# A nanobody against a helical face of a DUF6686 protein

A helix is a chemically mixed surface to bind. Its nonpolar side chains favor burial, its polar groups need partners once water is displaced, and most of its backbone is already hydrogen-bonded. Here a nanobody (VHH) faces such a helix, and the neighboring strand and loops, on a DUF6686 family protein from Flavobacterium. All structures and effects on binding are computed, not measured.

Target sequence: MKCNHVLLKETENGQLVYIKKEDRYQLSYKNLNFSLSHLELDTLYNYLICIDAEYWEEEYKNSIYKRKIPIPTTQKNFIILLDQFELIELQYLLSIVIKAETGRKIVINLPFFWN

Starting nanobody: QVQLQESGGGLVQPGGSLRLSCAASGSISRMNIMGWYRQTPGNQRELVATISNTGIARYADSLKGRFTISRENAENTVYLQMNSLKPEDTAIYYCKYEELRSILDAIDYWGQGTQVTVSS

Structure prediction before any mutation:
Amino acid sequence: MKCNHVLLKETENGQLVYIKKEDRYQLSYKNLNFSLSHLELDTLYNYLICIDAEYWEEEYKNSIYKRKIPIPTTQKNFIILLDQFELIELQYLLSIVIKAETGRKIVINLPFFWN
Amino acid sequence: QVQLQESGGGLVQPGGSLRLSCAASGSISRMNIMGWYRQTPGNQRELVATISNTGIARYADSLKGRFTISRENAENTVYLQMNSLKPEDTAIYYCKYEELRSILDAIDYWGQGTQVTVSS
Repeated sequence: MKCNHVLLKETENGQLVYIKKEDRYQLSYKNLNFSLSHLELDTLYNYLICIDAEYWEEEYKNSIYKRKIPIPTTQKNFIILLDQFELIELQYLLSIVIKAETGRKIVINLPFFWN
Repeated sequence: QVQLQESGGGLVQPGGSLRLSCAASGSISRMNIMGWYRQTPGNQRELVATISNTGIARYADSLKGRFTISRENAENTVYLQMNSLKPEDTAIYYCKYEELRSILDAIDYWGQGTQVTVSS
């Protein structure tokens, strides 16, 4: 019997879970699932906080697509589209802070700022 | 493709202040995070602070309000204001520029480092 999974964050549409035995994170968001190392989680979070949502909403204001924020993946012919609510929700799910000084497991300080 | 020029290090007495700066030049992308790391001999580099192109800052917990990161996007320059300096802050401080190409594809660029020494 093992409690291998630690729920770190949850919203209506997703969750972030730490998997102890694998030292990995599982991000589940709507139909998307990511298996992430700590570095990959940080890189994903860093990407999302760099997005200027207002720029993309204006750039695609006349688009037929409801979701106007393009998120490039490592596959050049595959992008993820988000709306602003989804972007903010993902930023929240991924907003964990790790102390830089040790190789210790996650110390979670949750910055609650929206920009 | 990105070059980083650090400045502002030096010798300071305990309790003093220093302001580090780092200017990025070359092929600057819009999607980037700039920040500062520090290293003492025999240890790994540790995070000090980062700030995104949209102004979101993150700090190492151990620095609790003594350091403030800021940036000037028009100049691609990041600053670290270090107040209430202690001898344990003595280290080489490195500027980092992280280029974000996609959700899991990032490239790191590092400055040459600038020495900060806090001693009486």

Numbering runs sequentially along each chain, without an antibody scheme. Substitutions are always in the binder, and each variant is built on and compared with the current lead, the best design so far.

At the start, binder CDR1 lies against target N46, Y47 and I49 to I51. In CDR2, N53 and T54 hydrogen-bond to the target backbone at C50 and I49, respectively. CDR3 stretches from the helix toward target I71, P72 and T73.

## The helix face and its edges

The first variant combines N53->Y, Y59->R and L104->I, and computed binding goes down. Binder N53 loses its hydrogen bond to target C50, which the tyrosine only grazes. Position 59 has no steady contact either way, while I104 keeps target E40 and adds T74. The lost bond is a plausible cause, but the binder also shifts and no substitution is isolated.

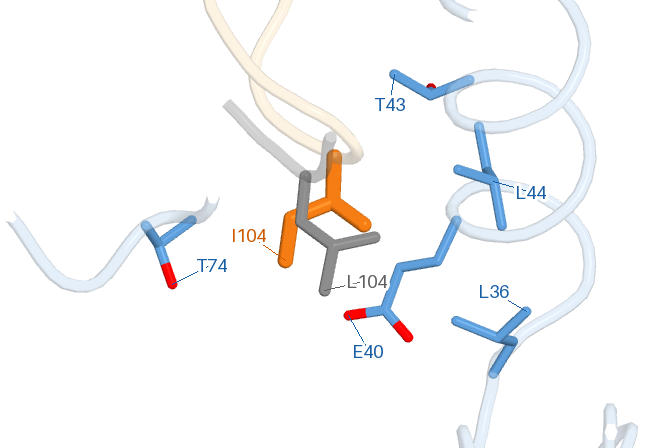
L104->I near target E40, L44 and T74, with the old side chain gray, the new one orange and target residues blue. Throughout, dashed lines are the polar contacts of just the one model drawn; some don't hold up in repeat predictions, and the text doesn't count them.

With I33->V, R58->I and L100->M, computed binding goes up. The smaller V33 keeps only target N46, and flexible M100 lies along target T43, N46 and Y47. Position 58 gives up a salt bridge to target D42 and a hydrogen bond to N46, leaving nonpolar contact with Y45 and I98. As the binder resettles, its S52 gains a hydrogen bond to the target I49 backbone. The salt bridge appears dispensable, perhaps because water competes well for exposed charges. This variant becomes the current lead.

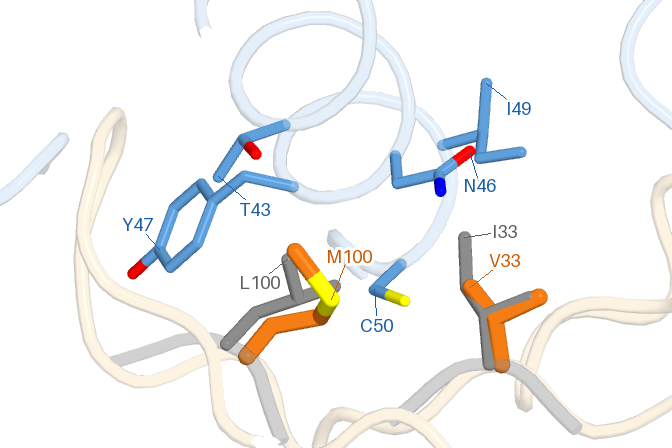
L100->M and I33->V beside target T43, N46, Y47, I49 and C50.

D105->S alone is predicted to be harmless but no help, so the lead stays. Both side chains merely brush target T43, suggesting that the negative charge matters little.

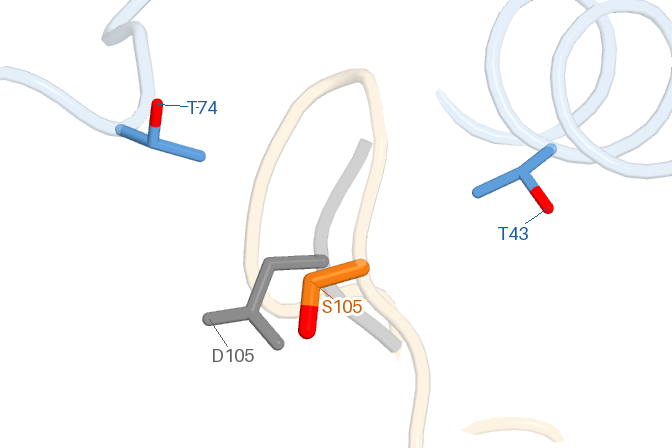
D105->S near target T43 and T74.

T54->I, I58->P and S102->T together leave computed binding about level. I54 still meets target C50 and D52 but loses the hydrogen bond to I49. P58 touches target Y45 and I49, T102 settles against target T73, and binder M31 leaves target I51. Gains and losses may cancel, and none of these substitutions is kept.

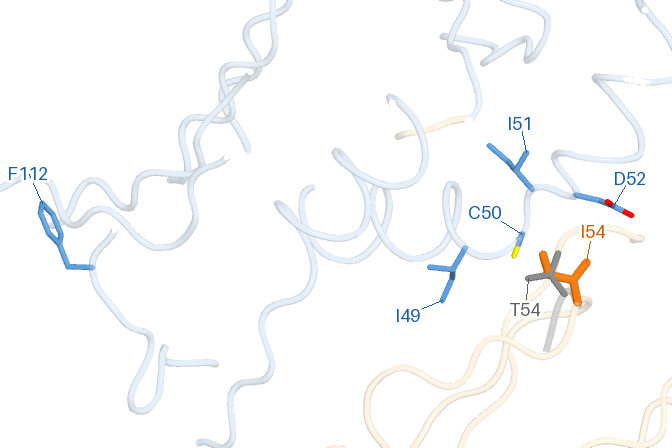
T54->I beside target I49, C50, I51 and D52.

## The CDR2 turn and the CDR3 loop

G55->A, R101->N and S102->R are predicted to be very harmful as a set. The variant has no reliable placement on the target, so its contacts cannot be read. In the lead, binder G55 has no steady contact, and R101 and S102 only skim the surface. Glycine permits backbone angles that other residues resist, so a strained CDR2 turn is one possibility.

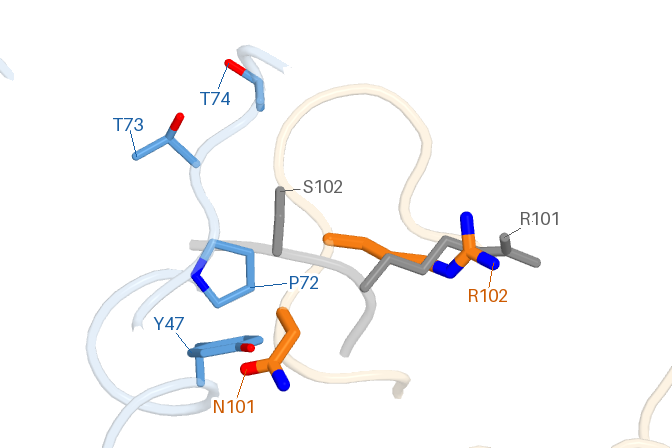
S102->R and R101->N, overlaid on the lead's pose, near target Y47, P72, T73 and T74.

The next variant carries N53->R, T54->V, G55->A and I56->S, and computed binding drops sharply. No dependable complex emerges. The substitutions remove the asparagine and threonine that bond to the target backbone, the glycine, and the isoleucine covering target I49. Their combined loss plausibly undoes the CDR2 grip.

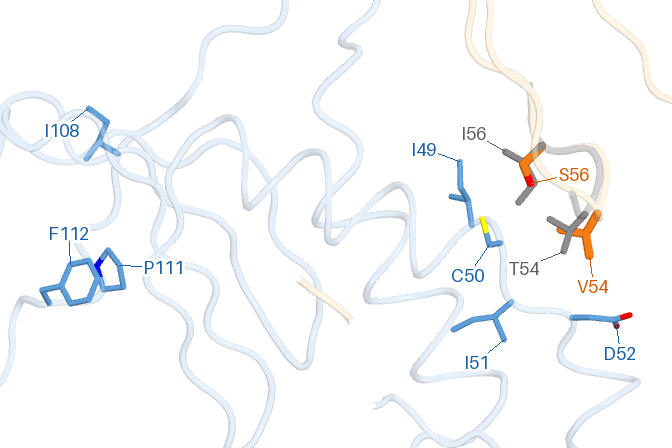
T54->V and I56->S near target I49, C50, I51 and D52.

For M31->G, R101->L, S102->L and I103->P, the prediction is severe harm, with the docking left uncertain. In the lead, binder M31 covers target Y47, C50 and I51, which glycine has no side chain to do. Binder I103 sits against target L44, Y47 and T73, with positions 101 and 102 only lightly engaged. This variant cannot separate the CDR1 change from those in CDR3.

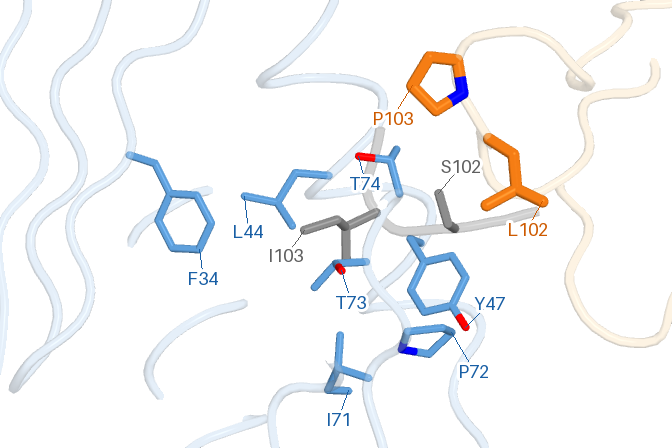
I103->P and S102->L, placed on the lead's pose, near target L44, Y47, I71 and P72.

Computed binding also falls steeply with G55->S, I56->P and S102->F, and no arrangement is trustworthy. Replacing glycine and adding proline could distort the CDR2 turn beside target I49, while phenylalanine could crowd a spot where serine made only light contact. The current lead is unchanged.

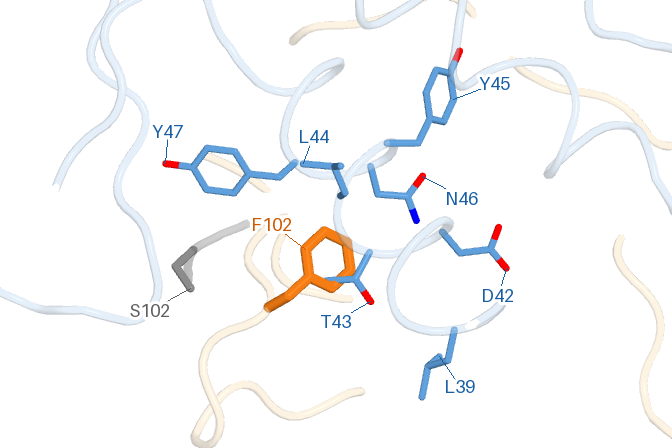
S102->F, superimposed on the lead's pose, with target T43, L44, N46 and Y47.

## CDR3 beside target I71 and P72

I103->P by itself is predicted to be helpful, and it is carried forward. Isoleucine rested against target L44, Y47 and T73. Proline meets Y47, I71 and P72 instead, and the modelled backbone hydrogen bond with target L44 persists. Its compact ring may suit this nonpolar patch while stiffening the loop. Proline alone therefore does not explain the earlier loss in the set containing M31->G.

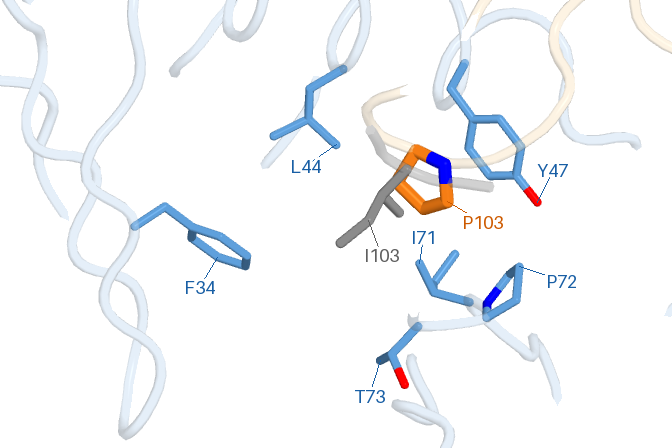
I103->P among target L44, Y47, I71, P72 and T73.

Adding E98->Q, R101->L, S102->L and D105->S sends computed binding up, giving a new current lead. Q98 keeps the hydrogen bond to target N46 without a charge. L102 now leans on target P72, whereas L101 and S105 only graze Y47 and T43. Binder S52 also gains contact with target C50, and binder L104 with target L44. A less charged, more nonpolar loop may fit better, though the credit is shared. All three CDR3 substitutions that accompanied M31->G are now in the lead, which casts suspicion on the loss of methionine.

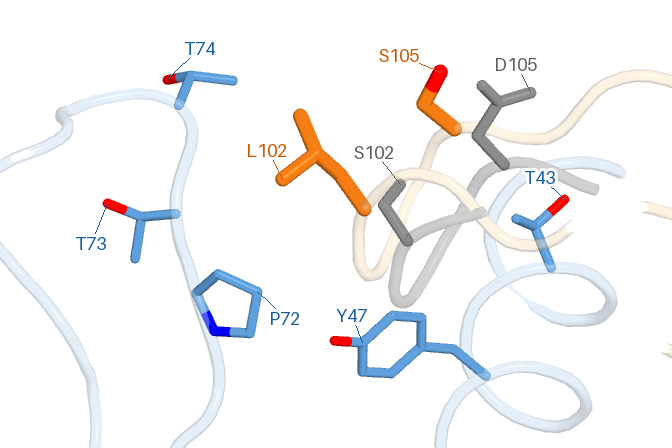
S102->L and D105->S near target T43, Y47, P72 and T73.

## The flanks of the site

S52->N, I58->L, Y59->T and S105->G are predicted to do major harm, leaving no credible binding position. In the lead, binder S52 fits against target I49 and C50 and bonds to the I49 backbone, where asparagine may be too large. The other positions contribute less contact: I58 meets target Y45, while Y59 and S105 brush target I98 and T43.

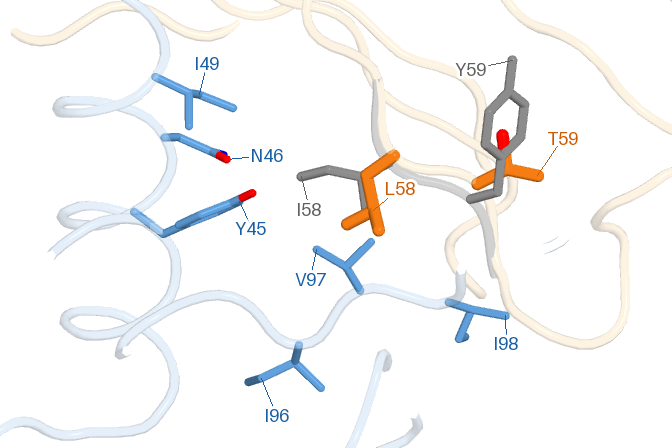
I58->L and Y59->T, laid onto the lead's pose, near target Y45, N46, I49 and I98.

Under Q98->H, L101->F, L104->W and S105->A, computed binding goes far down. The complex is too uncertain to interpret. Histidine may not reproduce the Q98 bond to target N46, and tryptophan may overfill the space that L104 occupies by target L36, E40 and L44.

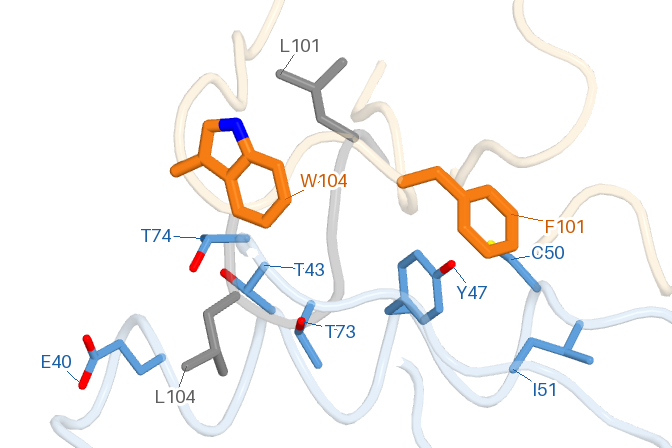
L104->W and L101->F, mapped onto the lead's pose, near target E40, T43, Y47 and T74.

L104->N makes essentially no difference to computed binding and is not kept. Leucine's contacts with target L36, E40 and L44 give way to glancing ones with T43 and T74, and binder S52 loses contact with target C50. These losses do not explain the level result, which suggests that the leucine is not essential.

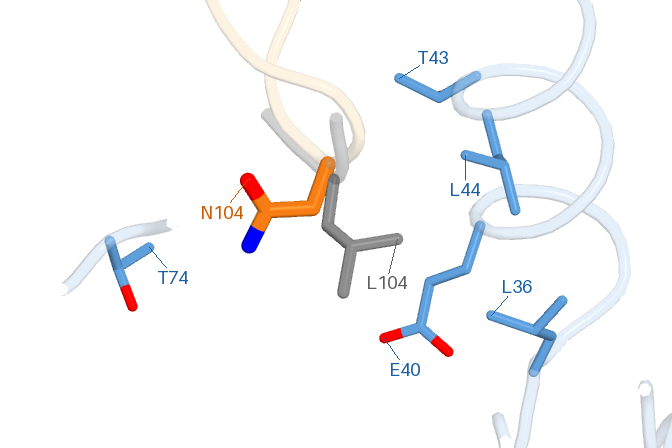
L104->N near target L36, E40, T43, L44 and T74.

I58->A is predicted to be harmless, without displacing the lead. The binder shifts, and position 58 trades target Y45 for I108. A large side chain seems unnecessary here.

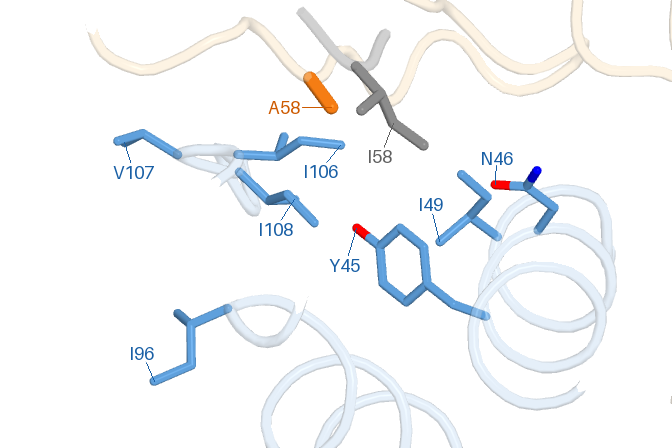
I58->A near target Y45, I49 and I108.

With S105->G alone, computed binding goes down. Either residue only skims target T43, but neighboring binder L104 loses contact with target L44. Since aspartate and serine performed alike here, the likelier cause is glycine loosening the loop.

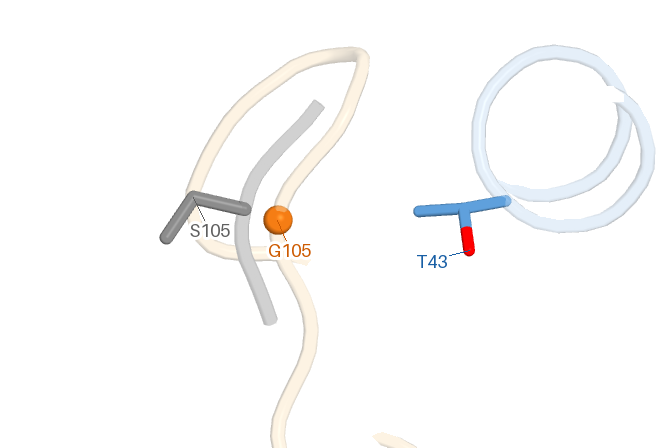
S105->G beside target T43.

The combination M31->A, S52->W and I56->M is predicted to be strongly harmful, and its placement is unresolved. Alanine shortens the side chain covering target Y47, C50 and I51. Tryptophan puts bulk where serine bonded to the target backbone, and methionine reshapes the contact with target I49. Any of these could contribute.

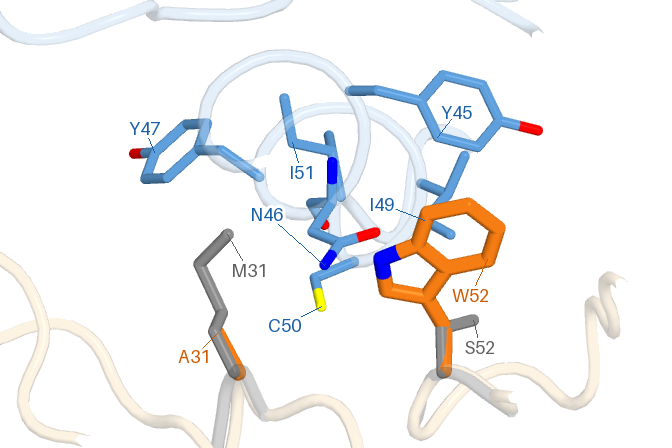
S52->W and M31->A, set on the lead's pose, with target N46, Y47, I49, C50 and I51.

## The assembled interface

The best design carries I33->V, R58->I, E98->Q, L100->M, R101->L, S102->L, I103->P and D105->S. Its predicted binding is far better than that of the start, and its interface is modelled with confidence.

Final nanobody: QVQLQESGGGLVQPGGSLRLSCAASGSISRMNVMGWYRQTPGNQRELVATISNTGIAIYADSLKGRFTISRENAENTVYLQMNSLKPEDTAIYYCKYQEMLLPLSAIDYWGQGTQVTVSS

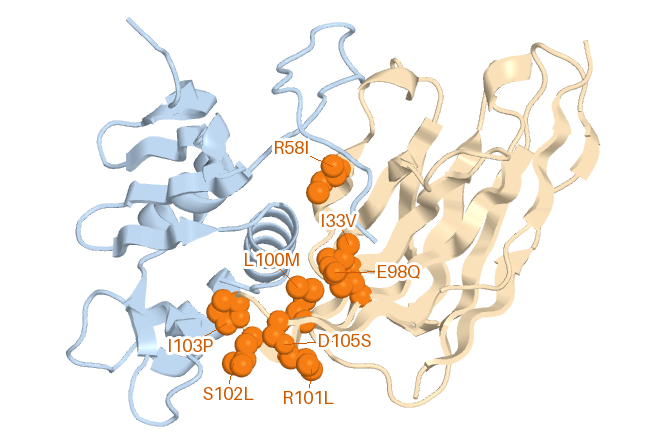
The whole final complex, with the target pale blue, the binder pale orange and side chains that differ from the start as orange spheres.

## What this target wants

The predictions favor small polar side chains at binder positions 52 to 54, bonding to the target backbone at I49 and C50. They also favor nonpolar cover of the helix from binder M31, V33, I56 and M100, and a hydrogen-bond partner for target N46 at position 98. Proline at 103, against target Y47, I71 and P72, is the only substitution predicted to help on its own. Leucine at 102 extends that nonpolar contact.

Binder positions 58 and 104 appear more forgiving, and the salt bridge to target D42 seems optional. The predictions argue directly against glycine at 105. They also discourage shrinking M31, enlarging S52, replacing N53, G55 or I56, and crowding CDR3 with aromatic rings, although those warnings rest on combined substitutions.